Side-chain edits in a minibinder against NapD

The starting design is a 91-residue minibinder that pairs one of its strands with the chaperone NapD from Planctomycetota and lays its helices over the surfaces on either side. All structures here are computed, and every effect on binding is a judgment from how a prediction scored the interface, with nothing measured.

Target sequence: MWISSFVVTLPCQEEPAEAVLRALAAIPVFTLGERQGSRLPVVVEAPDGSTSRYWHEWVEQLPGVIQVEVAFVSFDESERLSELASSPR

Starting design: MRYYVKALGYDKDTGELYAVRMTIGTYNIPESLVRQFAQIIARIFFRREYGLKNFEVKVAEIKPGSEVTREEFDKLLRENGFEHLIEQYNN

The two are predicted to dock like this:
């Protein structure tokens, strides 16, 4: 499982920024967060690292995108907490 | 900056609770954006690793950890095929 985290910097003009958002929203493997100013968080679920790099380059080349920054994730541990199964929260 | 994250997944179909711990390594990305990443990433993880379908995700803990030096981040970029971005972080 390869999960890539990108911060996409959008143009300041409304129309080009909306065009970028529409293009990103059309990609099924992308999950878009909520923009903060011009910075938009994007998460990509890819089968491998080369597919992840392909999507990063695709976003970098998308007309209107100013900059793409990356964040790296590693999973440390996970578990089922069965003693808490009776709680709805 | 490295962020240490604990997220919880609550399976609404079974009542079971899950936890995942992850480390998110960043350079010049504010914690508020990291929290969004954590929420989305944990949701993908619980769906993929435990097969959850009807569930809720909560980011239970976000703690800043060690600083990520510029040299360390450049190494991460090279190791993951993002060497061309190194010059982008010079400013």
């Amino acid at each position: 499982m390869w999960i890539s985290s990108f911060v996409v910097t959008l143009p300041c003009q409304e129309e080009p920024a909306e065009a970028v958002l529409r293009a990103l929203a059309a990609i099924p493997v992308f999950t878009l967060g909520e923009r903060q100013g011009s910075r938009l968080p994007v998460v990509v679920e890819a089968p491998d690292g080369s597919t992840s790099r392909y999507w990063h380059e695709w976003v970098e080349q998308l007309p209107g995108v100013i900059q793409v920054e990356v964040a790296f994730v590693s999973f440390d541990e996970s578990e089922r907490l069965s003693e808490l199964a009776s709680s709805p929260r | 900056m490295r962020y240490y994250v604990k997220a919880l997944g609550y399976d609404k179909d079974t009542g079971e609770l899950y936890a995942v711990r992850m480390t998110i390594g960043t350079y010049n990305i504010p914690e508020s954006l990291v929290r969004q990443f954590a929420q989305i990433i944990a949701r993908i993880f619980f769906r993929r690793e435990y097969g959850l379908k009807n569930f809720e995700v909560k980011v239970a803990e976000i703690k800043p950890g060690s600083e990520v030096t510029r040299e360390e981040f450049d190494k991460l970029l090279r190791e993951n095929g993002f060497e061309h971005l190194i010059e982008q972080y010079n400013n």

The binder's second strand makes backbone hydrogen bonds along target F72 to L81. Its first helix covers a largely hydrophobic sheet face that includes target I3, V7, P41 and V43, while its second and third helices gather around target V70 and F72. Each variant edits the working design, meaning the best binder so far, and is compared with it.

F73W, in the second helix, gives a better predicted binder and becomes the working design. Both rings lie against target V70 and F72, so the broader indole probably covers the same hydrophobic patch more fully.

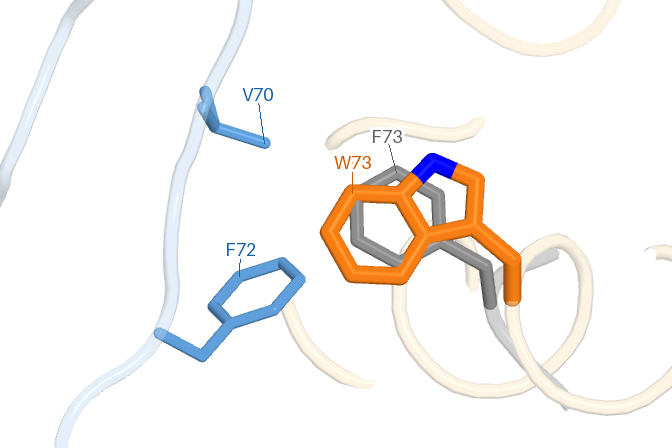
F73W beside target V70 and F72, with the old side chain gray, the new one orange and target residues blue. These views use one predicted model apiece and draw its polar contacts as dashes; the text goes by what most predictions agree on, which may be fewer bonds.

F37Y, in the first helix, makes the modelled interaction far weaker. The phenylalanine sits among target S5, F6, V7, P41, V43 and A71. Tyrosine loses A71 and adds hydrogen bonds to the backbone of F6 and V7, which apparently do not repay the cost of fitting a longer, more polar group into this enclosed site.

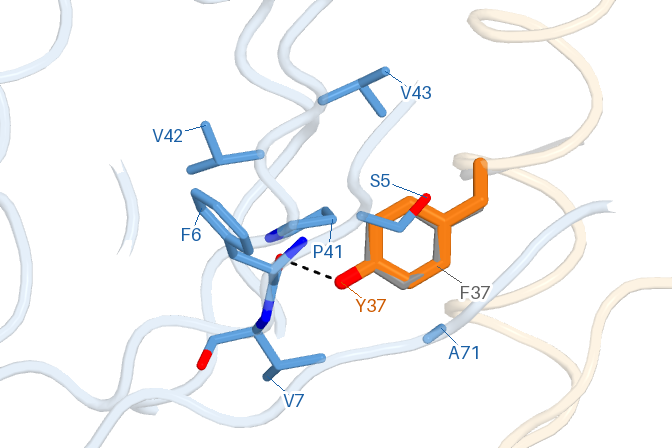
F37Y among target S5, F6, V7, P41, V42, V43 and A71.

F45L, further along that helix, leaves the score about level and is not kept. Leucine holds the contact with target F75 but no longer reaches S78, and binder R21 loses its salt bridge to target E77. A smaller hydrophobic group seems sufficient here.

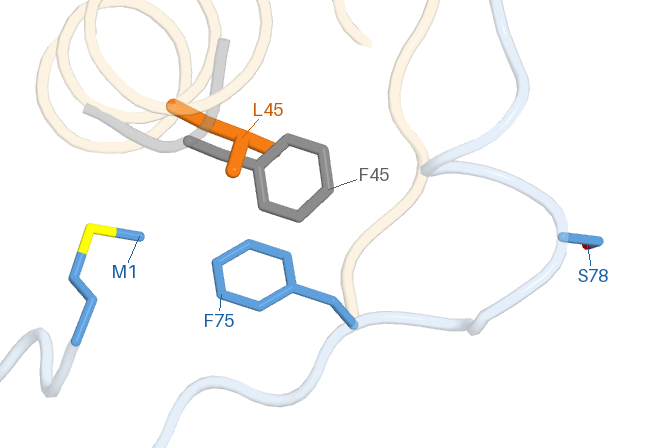
F45L with target M1, F75 and S78.

Q88K, in the third helix, is inferior by the score. Lysine preserves the hydrogen bond to the backbone of target V68 but trades contact with Q67 for a salt bridge to E60, while binder F82 comes away from target V70. The new charge pair may be worth less than the packing given up.

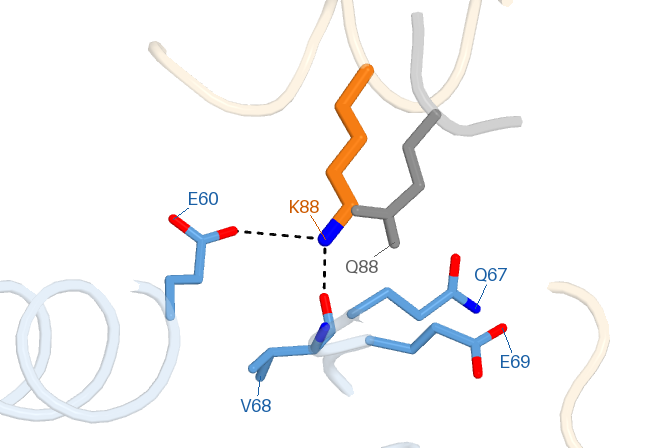
Q88K with target E60, Q67, V68 and E69.

With Y50H, in the first helix, predicted binding is essentially unchanged, and tyrosine stays. Histidine still hydrogen bonds to target S78, though it lacks tyrosine's packing there and its bond to the E79 backbone. New contacts from the binder's strand to target S78 and F75 may compensate.

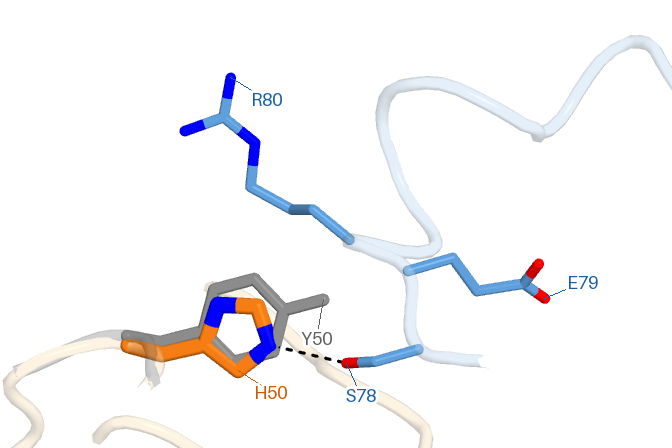
Y50H with target S78, E79 and R80.

M22K, in the pairing strand, yields a far poorer predicted binder. Methionine rests against target V73 and F75, whereas lysine keeps only F75, and binder I44, Y50 and Q88 also lose some packing. The likely problem is a charge placed in a hydrophobic part of the interface, where shedding water is costly.

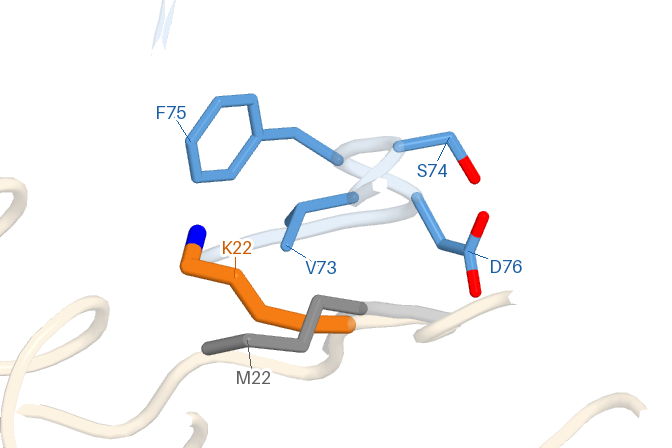
M22K with target V73, S74, F75 and D76.

R21E, next door, makes little difference to the score and is not adopted. A salt bridge to target E77 gives way to like charges side by side, yet the backbone hydrogen bonds to D76 and E77 survive. This suggests that the position contributes mainly through its backbone.

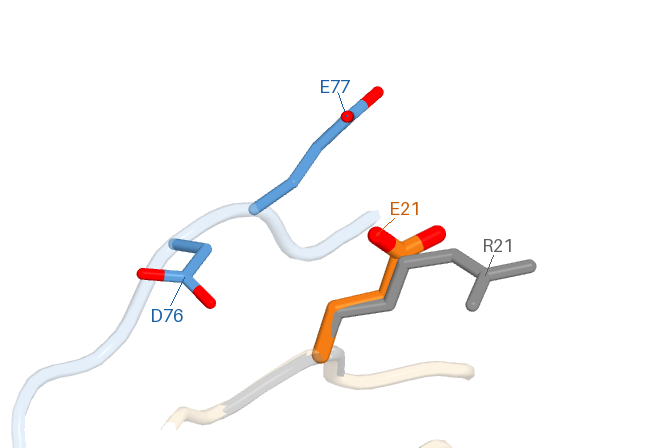
R21E with target D76 and E77.

I41V, in the first helix, is a comparable predicted binder, so isoleucine remains. Although shorter by a carbon, valine reaches the same target residues, I3, V43, V73 and F75, which plausibly explains the tolerance.

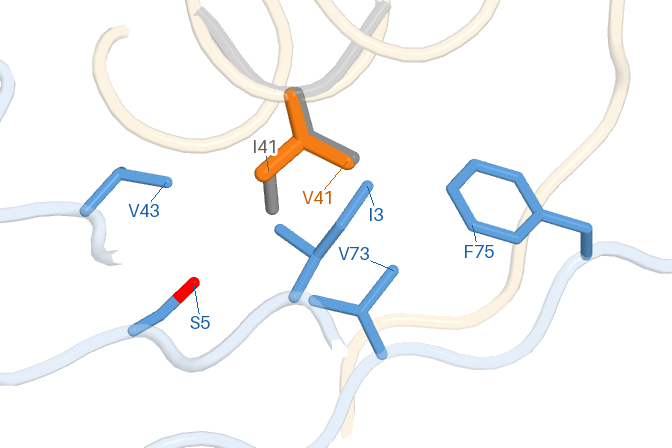
I41V among target I3, S5, V43, V73 and F75.

P30Y, in the loop before the first helix, weakens the modelled interaction. Proline only grazes target R39, and tyrosine merely brushes Q36 and R39, so local contacts do not explain the result. Further off, binder W73 and L85 lose target V70 and binder Q88 loses its packing against Q67, perhaps because replacing the rigid proline changes how the binder sits.

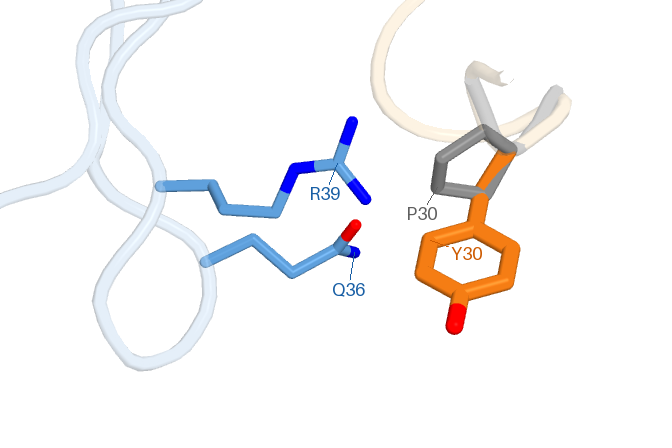
P30Y near target Q36 and R39.

I44L, in the first helix, scores much like the working design and is set aside. Leucine stays against target I3 but gives up the contact with E45, which appears dispensable.

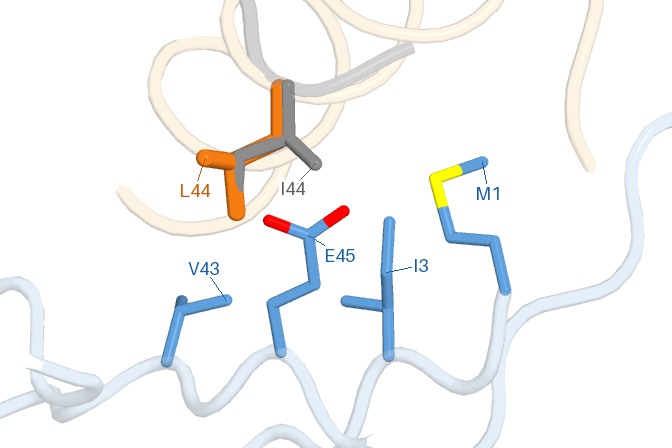
I44L with target M1, I3, V43 and E45.

N28Q, in the loop after the pairing strand, leaves the modelled interaction about as strong as before and is not retained. Both residues make a backbone hydrogen bond to target R39, which should depend little on side-chain length.

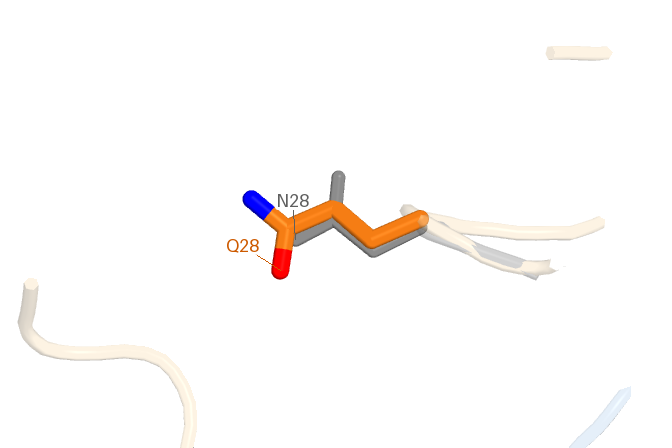
N28Q, with no target residue near enough to be drawn.

L77W, in the second helix, is a poorer predicted binder. Tryptophan meets target F72 just as leucine does, but binder W73 and L85 lose target V70, and binder Q88 slips off Q67. The extra bulk seems to disturb its neighbours without finding a new partner.

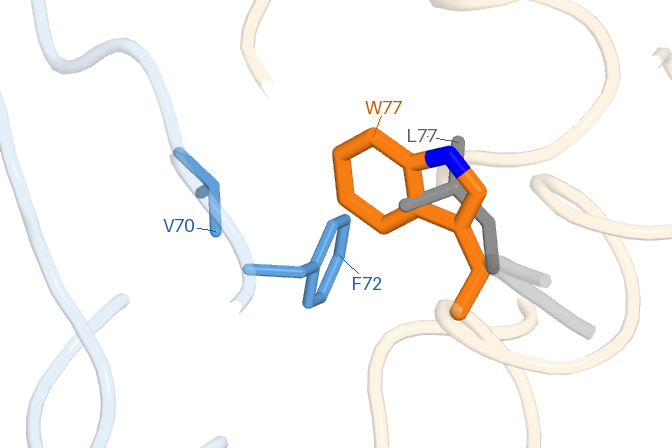
L77W with target V70 and F72, the old binder superimposed on the new pose.

F37L, in the first helix, is superior by the score and joins F73W in the working design. Leucine keeps only target S5 and P41 from the ring's contacts. Elsewhere, binder I29 gains target E69 and binder H84 settles against E60, while binder L85 leaves target H56 and V70. Taken with the tyrosine result, this suggests a tight site where a smaller nonpolar residue lets the binder seat better.

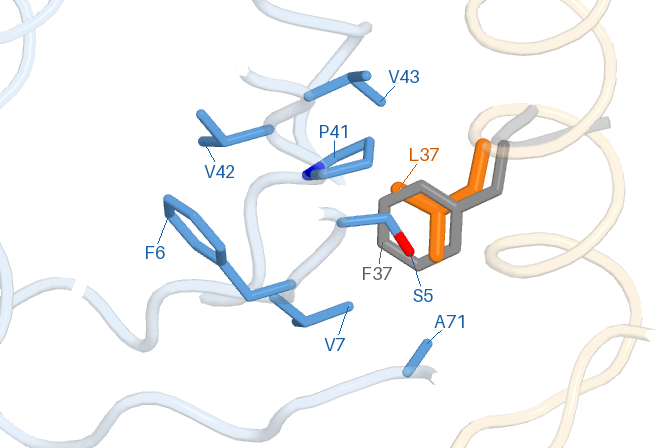
F37L among target S5, F6, V7, P41, V42, V43 and A71.

I44V has no clear effect on predicted binding and is not carried forward. Valine retains both of isoleucine's target partners, I3 and E45. Since leucine is also tolerated, the exact aliphatic shape at this first-helix position seems unimportant.

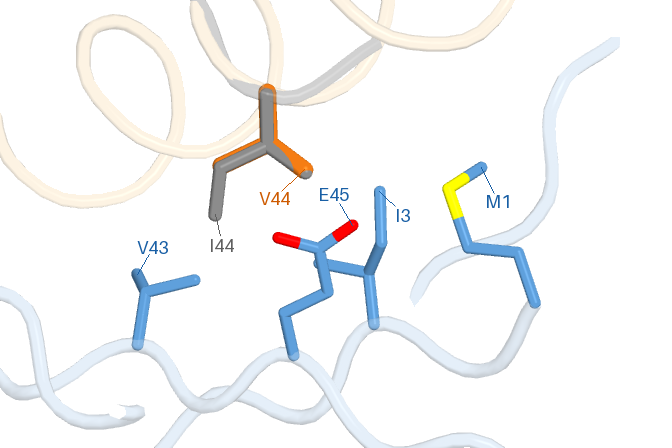
I44V with target M1, I3, V43 and E45.

With I24V, in the pairing strand, the modelled interaction gets weaker. Either residue makes only glancing contact with target A71, F72 and V73, and the one change elsewhere is that binder L85 regains target H56. The contacts offer no clear explanation.

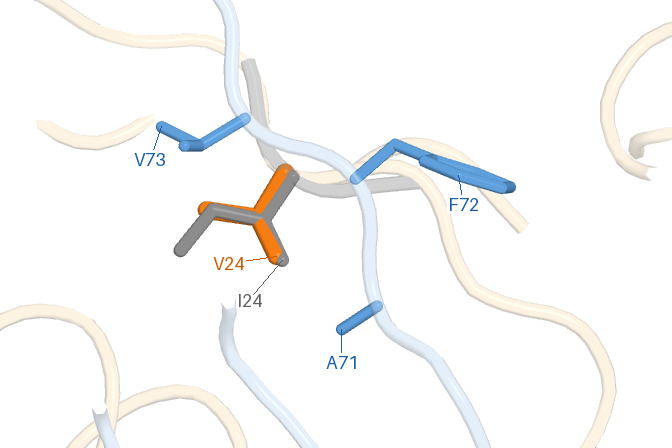
I24V near target A71, F72 and V73.

Q88L, in the third helix, produces a poorer predicted binder. Leucine still lies against target Q67 but loses the hydrogen bond to the V68 backbone, and binder I29 loses target E69. Lysine keeps the bond without the packing and leucine does the reverse, so glutamine may be favored because it supplies both.

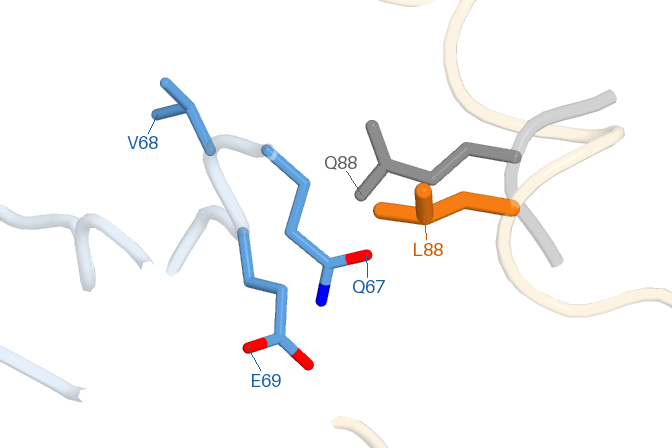
Q88L with target Q67, V68 and E69.

E16D, early in the pairing strand, is about even by the score, and glutamate stays. The shorter acid still forms the salt bridge to target R80, whose long, flexible side chain can presumably accommodate either.

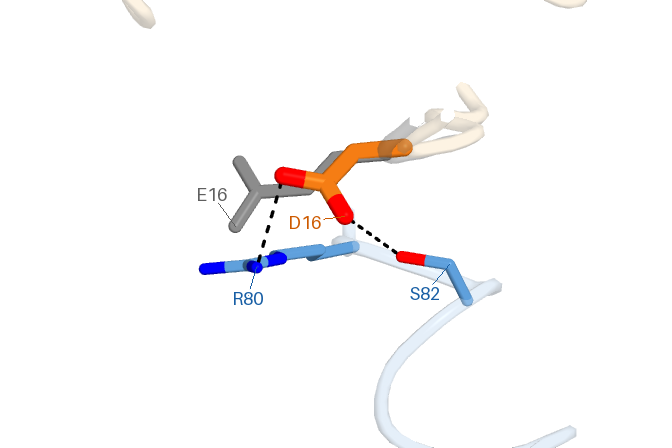
E16D with target R80 and S82.

F82R, in the third helix, comes out inferior by the score. Phenylalanine nestles among target H56, V70 and F72. Arginine keeps F72, contacts R53 and hydrogen bonds to S52, but leaves H56 and V70. These polar additions apparently cannot replace a ring on this largely hydrophobic patch.

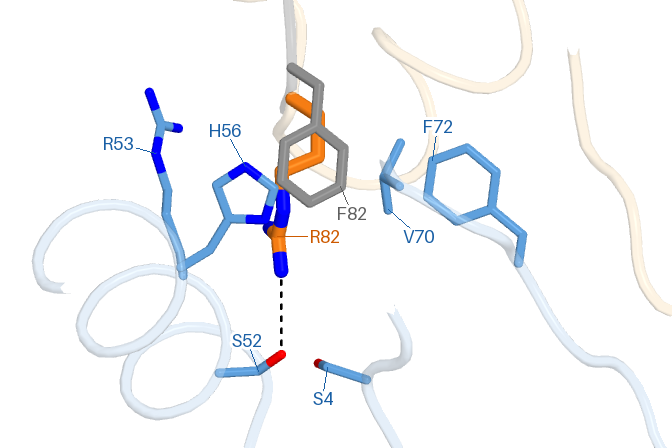
F82R with target S4, S52, R53, H56, V70 and F72.

The best design overall is F37L/F73W, a far better predicted binder than the starting design, with a confidently modelled interface.

Final design: MRYYVKALGYDKDTGELYAVRMTIGTYNIPESLVRQLAQIIARIFFRREYGLKNFEVKVAEIKPGSEVTREEWDKLLRENGFEHLIEQYNN

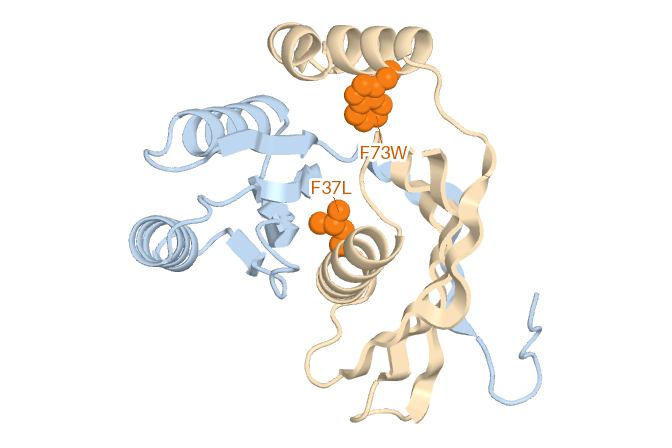
The final complex, with the target pale blue, the binder pale orange and the side chains changed by F37L/F73W as orange spheres.

The predictions favor a binder that pairs its strand with target F72 to L81 and covers the flanking hydrophobic surfaces with nonpolar side chains of well-matched size. Around target V70 and F72, that means tryptophan at binder position 73, leucine at 77 and phenylalanine at 82. Elsewhere it means methionine at 22 against target V73 and F75, a compact leucine at 37 against target S5 and P41, and glutamine at 88 to meet both target Q67 and the V68 backbone. Binder I24 and P30 are also worth keeping, though they make little direct contact.

The computed interface tolerates modest substitutions at binder positions 16, 28, 41, 44, 45 and 50, and even a charge reversal at 21. It disfavors a positive charge at 22, 82 or 88, a purely nonpolar residue at 88, tyrosine at 37 and extra bulk at 77, even where the edit brings a new hydrogen bond or salt bridge.